Antibody edits at a helical surface of 11-beta-hydroxysteroid dehydrogenase-like 2

The binder, an antibody Fv, covered a mostly helical surface of 11-beta-hydroxysteroid dehydrogenase-like 2 from Eumeta variegata. One stretch of this surface offered small and hydrophobic side chains beside an arginine. The other was rich in lysines, with a glutamate and a leucine among them.

Target sequence: MSFTNKVVIVTGSSSGIGASTAILFAREGAKVTITGRNVEKLNKVEKEIDKLTGNKPLAIVADISKEDDAIGIVNKTVSHFGKLDVLVNNAGVVSYRGIFDSDYLTEFDRIMSTNLRAAATMTYAAMPHLVTTRAT

Starting antibody: VH: EVQLEQSGAELMKPGASVKISCKATGYNFLKSFMEWIKQRPGHSLEWIGEIFPGNGLTYYNEKVKGKVTFTADASSNTAYMQLSSLTSEDSAVYYCARNERLIFYWGQGTTLTVSS VL: DIELTQSPATLSVTPGDSVSLSCRASQSVIDLLHWYQQKSHESPRLLIKYANQLMSGIPSRFSGSGSGTDFTLSINSVETEDFGVYFCQQILLDPYTFGGGTKLDIK

Co-folded model of the target and the binder:
């Protein structure tokens, strides 16, 4: 499947499965935002995507457990690429309309452990942009 | 046609330094990473690191930290690898390779022998 | 670092035999794996890029398969010119790493 001209955020993408996922999307033609806390590891993934595809990803050093950082990743991605089509979190893909409930982040925080709240925050911040893209 | 021509074999004594050259033709030297790879006799290949000649950016394998220095000369289209404080463990064939889209295009190799 | 484990270490065959060489990665490298042939006193020769893409000028008896962690180089009807050492290389992440090699000997 081709992701040509799709804009994708992959969280936790400075190492492991997240890095491999980001590289795969970039190879399929996506414009990719990569993010993580470790600058050195993130820079290595950035150079490998650039070498493989000739297209430099957007690399954002951030801690997605911090709400402002998570929101910032989405805003910077949309500012840089003009849209957002897919959000891939470290725990999987969460990118559909079912999370538009007004209390989503509050309920998610009460039910889920702290380590999943970052994924919920990213999803909540991303949804306005995902809905706009999908409406077409 | 892409060609990488490496300098000739070197016989060195322990403790010395050596500089191996890799002259590039047939592509834009400034726009591709140059890789360096080591192969000891009877062993597999070991990536040493790389340089981007356009801006001098270097990356080194942690295993060779402090042993190796990369430079590049844009005017002669030549990349260099300097090895310092030579030991017998540095005896190997050293390759340069152009990295284009993560495909390596190899030079002919330079044999380094370090013996007392 | 991503480790690549090649097996067997040595493989002795008669010309005309078909063989398979294994390369296993310590973590997924997707299909970002190359196969090389190296003969004595020569630089490595790229046979297969990106797991399964045959390089121009390489005989069609060579093929590559696999993805993720398990990769295979196959030689259908080995010829005497095929003996040498075969290496896999991952190019997913720095540091780029190579397998220990499989020596293909004529029996």
């Amino acid at each position: 499947m081709s992701f040509t001209n799709k804009v994708v955020i992959v969280t936790g993408s400075s190492s492991g499965i997240g890095a491999s996922t980001a590289i795969l999307f970039a190879r399929e033609g996506a414009k990719v935002t990569i993010t993580g806390r470790n600058v050195e590891k993130l820079n290595k993934v950035e150079k490998e995507i650039d070498k493989l595809t000739g297209n430099k990803p957007l690399a954002i050093v951030a801690d997605i457990s911090k709400e402002d950082d998570a929101i910032g990743i989405v805003n910077k991605t949309v500012s840089h690429f003009g849209k957002l089509d897919v959000l891939v979190n470290n725990a999987g893909v969460v990118s559909y309309r079912g999370i538009f409930d007004s209390d989503y982040l509050t309920e998610f925080d009460r039910i889920m452990s702290t380590n999943l709240r970052a994924a919920a925050t990213m999803t909540y911040a991303a949804m306005p942009h995902l809905v706009t893209t999908r409406a077409t | 046609e892409v060609q990488l021509e490496q300098s000739g074999a070197e016989l060195m004594k322990p403790g010395a330094s050596v500089k191996i050259s890799c002259k590039a033709t047939g592509y834009n030297f400034l726009k591709s990473f140059m890789e360096w790879i080591k192969q000891r006799p009877g062993h597999s290949l070991e990536w040493i690191g790389e340089i981007f000649p356009g801006n001098g950016l270097t990356y080194y394998n942690e295993k060779v930290k402090g042993k190796v220095t990369f430079t590049a000369d844009a005017s002669s289209n030549t990349a260099y690898m300097q090895l310092s404080s030579l030991t017998s463990e540095d005896s190997a064939v050293y390759y340069c390779a152009r990295n284009e889209r993560l495909i390596f295009y190899w030079g002919q190799g330079t044999t380094l022998t370090v013996s007392s | 670092d991503i480790e690549l484990t090649q097996s067997p270490a040595t493989l002795s065959v008669t010309p005309g035999d078909s063989v398979s060489l294994s390369c296993r990665a310590s973590q997924s490298v997707i299909d970002l794996l190359h196969w090389y042939q190296q003969k004595s006193h020569e630089s490595p020769r790229l046979l297969i890029k990106y797991a399964n893409q045959l390089m121009s000028g390489i005989p069609s008896r060579f093929s590559g398969s696999g993805s993720g962690t398990d990769f295979t180089l196959s030689i259908n009807s080995v010829e005497t010119e095929d003996f040498g050492v075969y290496f896999c290389q991952q190019i997913l992440l720095d540091p780029y790493t190579f397998g220990g090699g499989t020596k293909l000997d004529i029996k």

All structures and binding outcomes here were computed, and none was measured. Numbering is sequential along each chain, not by an antibody scheme, and residues without a heavy-chain or light-chain label belong to the target. Each mutant was made from and compared with the template, the best design up to that point.

1. Heavy-chain E50D shortened a glutamate that formed salt bridges with target K47 and K51 but lay near E48, while light-chain L92I reshaped a CDR-L3 leucine resting on I23. Predicted binding was reduced, and the template stayed. The bridges and the I23 contact survived, and the like-charge approach to E48 disappeared, so the contacts did not explain the loss.

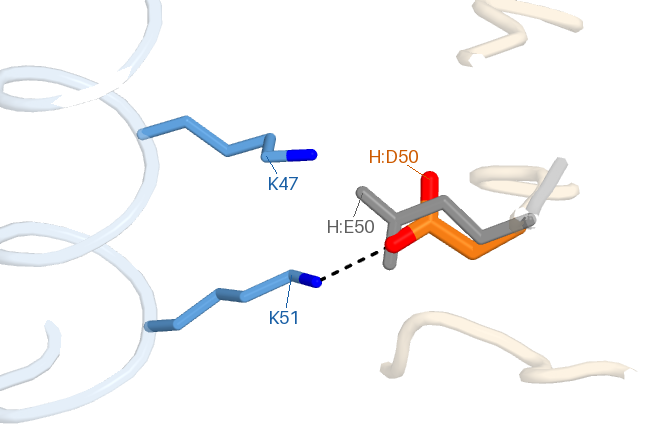
Heavy-chain E50D beside target K47 and K51, with the old side chain gray, the new one orange and target residues blue. These views use one predicted model apiece and draw its polar contacts as dashes; only those that persist from model to model count as bonds in the text.

2. Heavy-chain F33Y added a hydroxyl to the CDR-H1 ring lying against K51. Predicted binding was unchanged, and the edit was not kept. Tyrosine met the same lysine, suggesting that the hydroxyl added little.

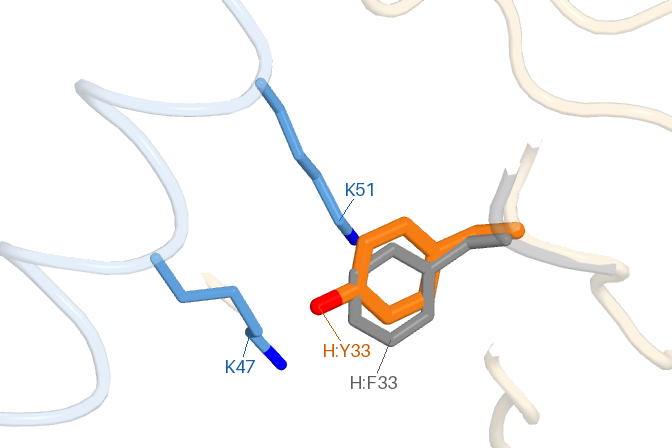
Heavy-chain F33Y with target K47 and K51.

3. Heavy-chain F33R replaced that ring on K51, and light-chain D94E lengthened a CDR-L3 aspartate paired with K44 and K47. The result was a large predicted loss, and both were discarded. The complex could not be modelled reliably. Arginine may have been repelled by the target lysines, though its effect could not be separated from that of the longer acid.

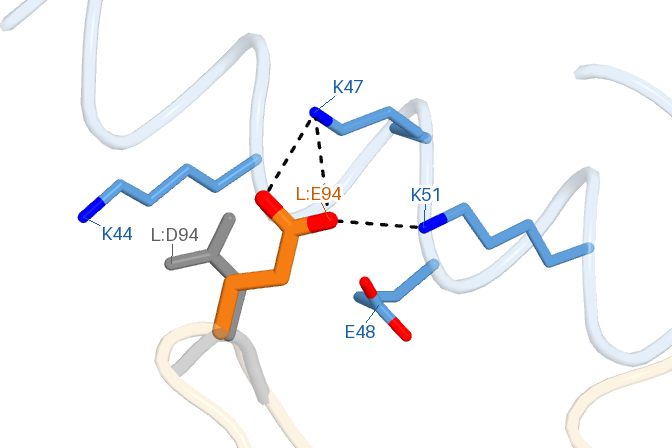
Light-chain D94E among target K44, K47, E48 and K51.

4. Light-chain Y50F removed the hydroxyl from a CDR-L2 tyrosine that grazed R27 and L52. This was predicted to strengthen binding, and the mutant became the template. Phenylalanine touched those residues just as lightly, and light-chain I30 left S20, so the contacts offered no clear reason. Perhaps the hydroxyl had been poorly accommodated.

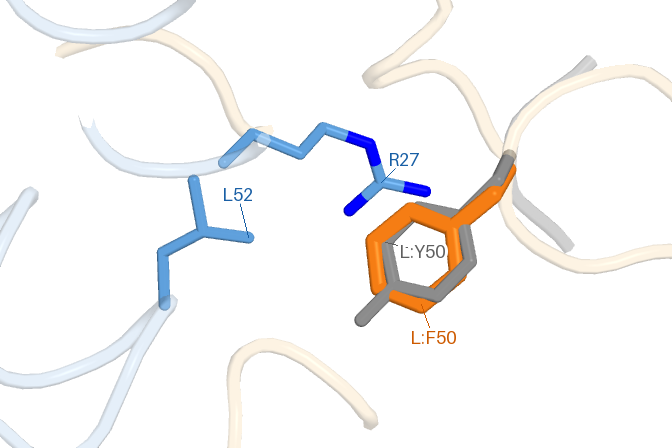
Light-chain Y50F near target R27 and L52.

5. Light-chain F50Y restored the hydroxyl near R27 and L52, and light-chain L93V shortened a CDR-L3 leucine touching I23. The mutant underperformed in silico and was dropped. Tyrosine settled against L52, while valine met K44 and E48 instead of I23. Undoing the previous edit probably contributed, leaving the valine's share uncertain.

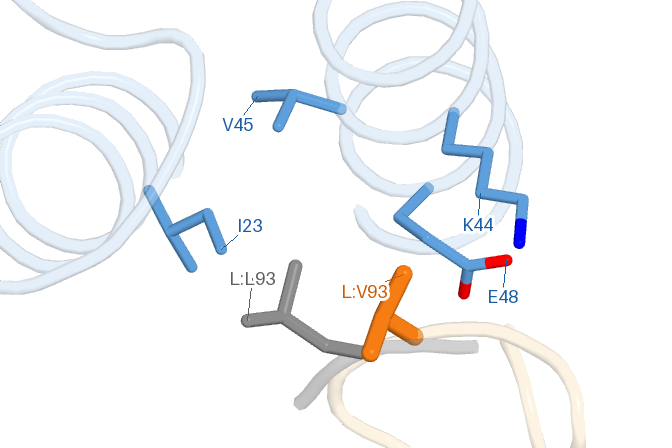
Light-chain L93V with target I23, K44, V45 and E48.

6. In CDR-L1, light-chain S28T altered a serine brushing S20, and light-chain L32M altered a leucine resting on L52. There was no clear predicted change, and neither was retained. Threonine remained peripheral and methionine still reached L52, apparently an adequate hydrophobic substitute.

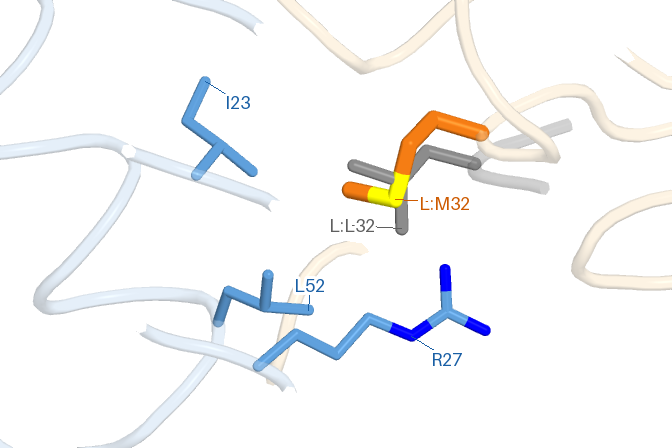
Light-chain L32M with target I23, R27 and L52.

7. Heavy-chain N99Y enlarged a CDR-H3 asparagine just within reach of K51. Light-chain Y96K replaced a CDR-L3 tyrosine that lay against E48 and hydrogen-bonded to E48 and K51. Predicted binding was sharply reduced, and the template stood. No dependable bound arrangement emerged. Lost hydrogen bonds, a positive charge near K51 and crowding by the new ring were all plausible causes.

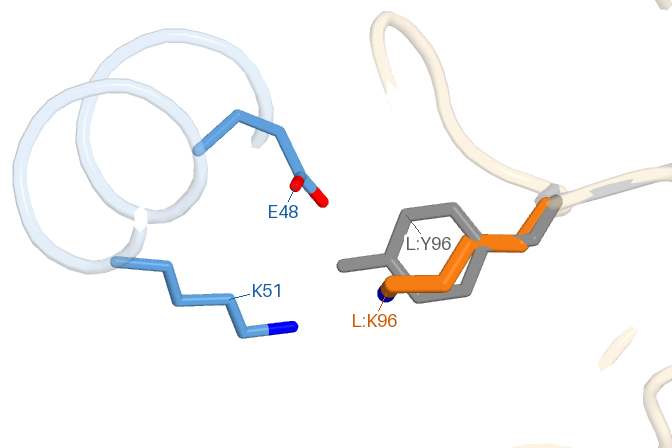
Light-chain Y96K, laid onto the template's pose, with target E48 and K51.

8. Heavy-chain F33W enlarged the ring on K51, and heavy-chain N99D put a negative charge where asparagine had skimmed that lysine. The pair gave a predicted gain and was carried forward. Tryptophan spanned K47 and K51, while aspartate formed a salt bridge with K51. Lysine has a hydrocarbon stem and a charged tip, so a broad ring and an acid likely suited it, although neither edit was tested alone.

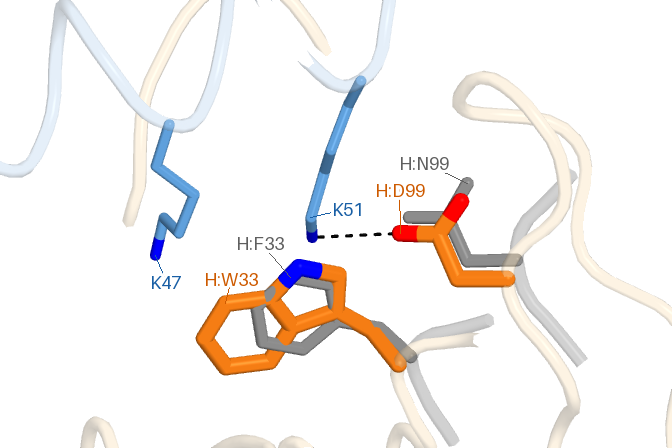
Heavy-chain F33W and heavy-chain N99D with target K47 and K51.

9. Heavy-chain Y59R replaced a CDR-H2 ring lying along K44 and K47, and light-chain L93R replaced a leucine now touching V45. This mutant underperformed badly in silico and was set aside. Its placement on the target was too uncertain to assign contacts. Trading packing residues for positive charges near the lysines probably hurt, but either edit could have dominated.

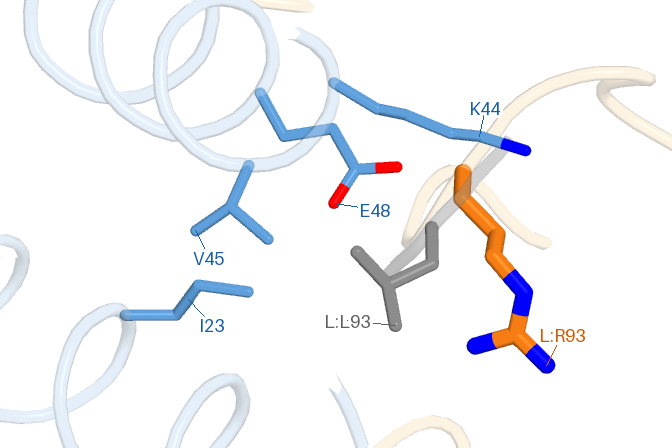
Light-chain L93R with target I23, K44, V45 and E48.

10. Light-chain F50Q exchanged a ring, by now resting on L52, for a polar amide. Predicted binding stayed about level, so phenylalanine remained. Glutamine only grazed R27 and L52, while light-chain I30 regained S20. An aromatic ring therefore seemed dispensable here.

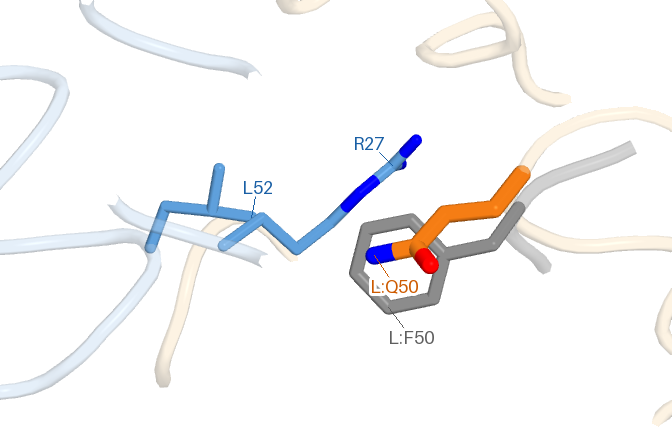
Light-chain F50Q near target R27 and L52.

11. Heavy-chain R101G removed a CDR-H3 arginine that hydrogen-bonded to the backbone of T53. The mutant roughly matched the template in silico and was not adopted. Glycine lost the bond and scarcely reached K51, implying that the arginine had offered little net benefit.

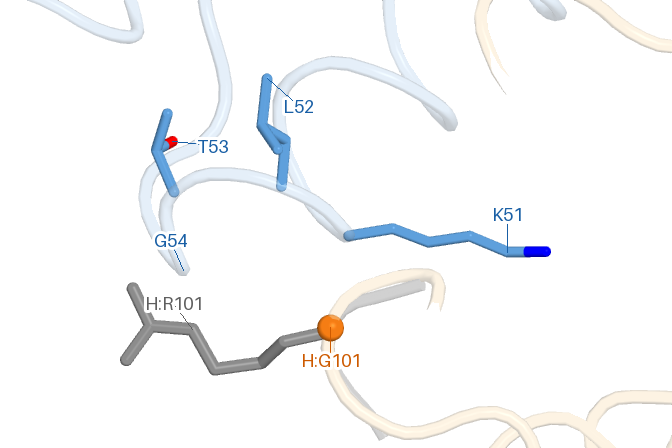
Heavy-chain R101G with target K51, L52, T53 and G54.

12. Heavy-chain R101Q replaced the same arginine at T53, and light-chain L92F put a ring in place of the leucine on I23. Predicted binding was improved, making this the template. Glutamine only brushed K51 and L52, whereas phenylalanine covered S20 and I23, and light-chain I30 gained contact with both. Because removing the arginine had been neutral, fuller packing seemed the likelier cause, though the ring was not tested alone.

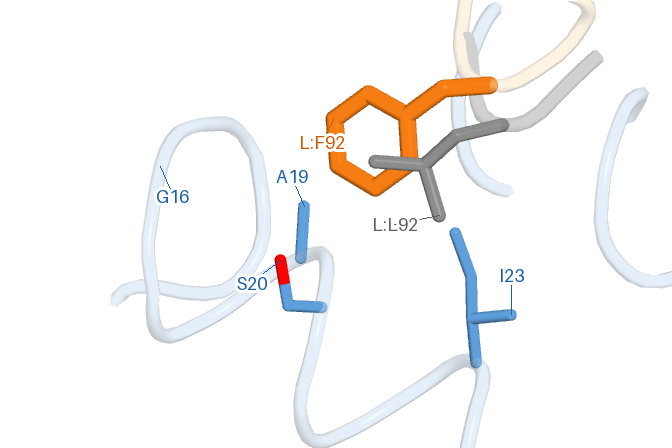
Light-chain L92F with target G16, A19, S20 and I23.

13. Light-chain L32V shortened the leucine against L52. The edit was predicted to weaken binding and was rejected. Valine still touched L52, but light-chain I30 lost S20, light-chain L93 lost V45, and light-chain D94 approached the like charge of E48. Since methionine had been tolerated, the shorter, beta-branched side chain may have shifted how the antibody sat.

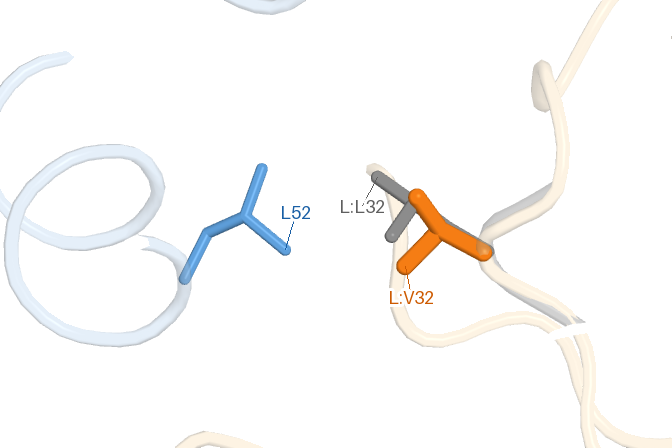
Light-chain L32V beside target L52, with the old binder laid onto the new pose.

14. Heavy-chain L102I changed the branching of a CDR-H3 leucine on K51 and L52, while light-chain L32V again shortened the leucine on L52. A predicted loss followed, and neither was kept. Isoleucine preserved its contacts, but valine nearly lost L52, and light-chain I30 left S20 and I23. The valine could have accounted for the loss, so the isoleucine's effect remained unclear.

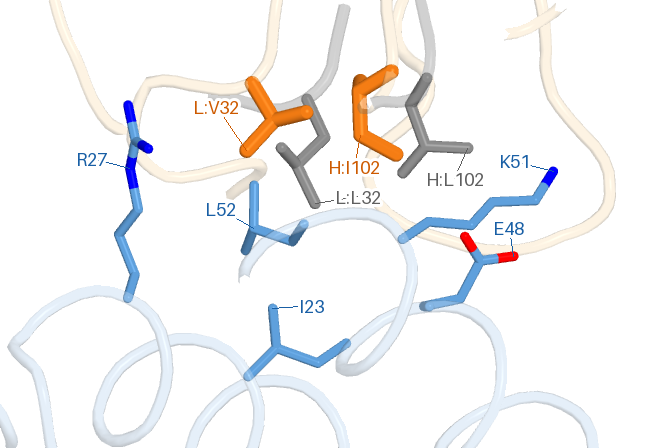
Heavy-chain L102I and light-chain L32V with target I23, R27, E48, K51 and L52.

15. In CDR-L3, light-chain I91H replaced an isoleucine at the fringe of E48, and light-chain L93Y replaced the leucine on V45. Predicted binding was essentially unchanged, and the template was retained. Histidine hydrogen-bonded to E48 and tyrosine lay against K44 and E48, but light-chain L32 and light-chain F50 both lost their packing on L52. These changes may have cancelled out.

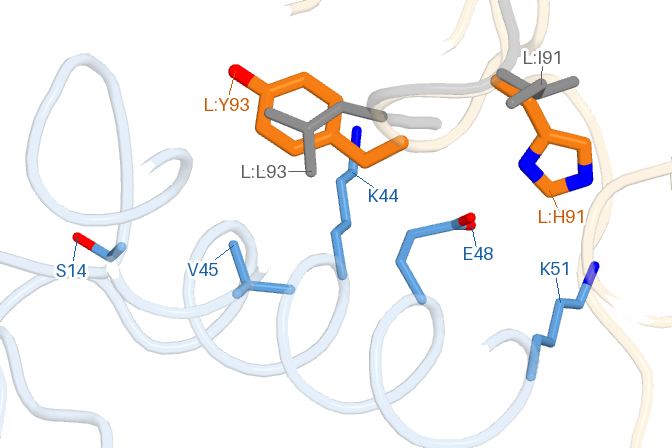
Light-chain I91H and light-chain L93Y with target S14, K44, V45, E48 and K51.

16. Light-chain F92W enlarged the ring covering S20 and I23. It underperformed in silico and was not carried forward. Tryptophan kept I23 but lost S20, and light-chain I30 came off I23, suggesting that the ring was too bulky for this patch.

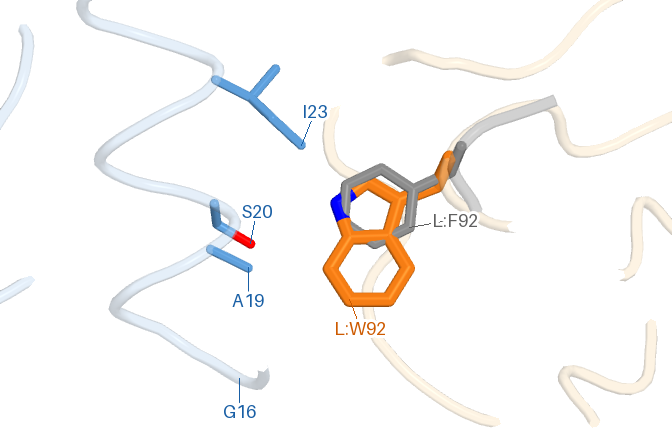
Light-chain F92W with target G16, A19, S20 and I23.

The best design overall was mutant 12, carrying the heavy-chain edits F33W, N99D and R101Q and the light-chain edits Y50F and L92F. It far outperformed the starting antibody in silico, and its interface was modelled with confidence.

Final antibody: VH: EVQLEQSGAELMKPGASVKISCKATGYNFLKSWMEWIKQRPGHSLEWIGEIFPGNGLTYYNEKVKGKVTFTADASSNTAYMQLSSLTSEDSAVYYCARDEQLIFYWGQGTTLTVSS VL: DIELTQSPATLSVTPGDSVSLSCRASQSVIDLLHWYQQKSHESPRLLIKFANQLMSGIPSRFSGSGSGTDFTLSINSVETEDFGVYFCQQIFLDPYTFGGGTKLDIK

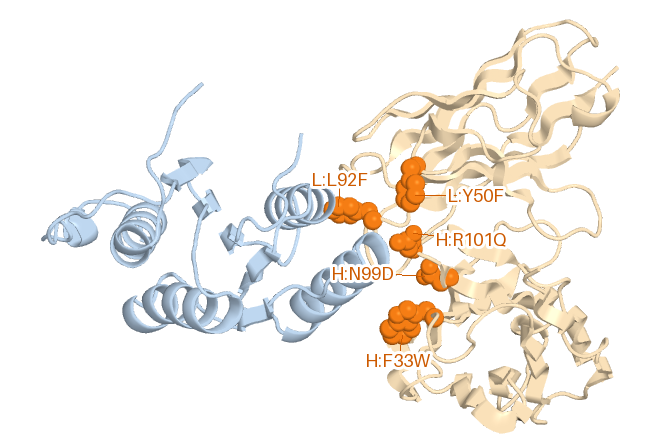
The whole final complex, with the target pale blue, the binder pale orange and side chains that differ from the start as orange spheres.

On the lysine-rich stretch, the predictions favored acids combined with aromatic rings. Heavy-chain E35, heavy-chain E50 and heavy-chain D99 paired with K51, and light-chain D94 with K44 and K47. Heavy-chain W33 lay across K47 and K51, heavy-chain Y59 rested on K47, and light-chain Y96 hydrogen-bonded to E48 and K51. Several of these roles were inferred from contacts rather than isolated edits.

Elsewhere, the predictions favored hydrophobic side chains of matching size: phenylalanine at light-chain 92 beside light-chain I30 over S20 and I23, and leucine or methionine at light-chain 32 with heavy-chain L102 around L52. Light-chain D31 supplied an acid for R27. Light-chain 50 accepted phenylalanine or glutamine, and heavy-chain 101 did not need arginine. The changes to avoid, as predicted, were valine at light-chain 32, tyrosine at light-chain 50, tryptophan at light-chain 92 and, most of all, new positive charges near the lysines, which appeared in every large predicted loss, though always in mutants with paired edits.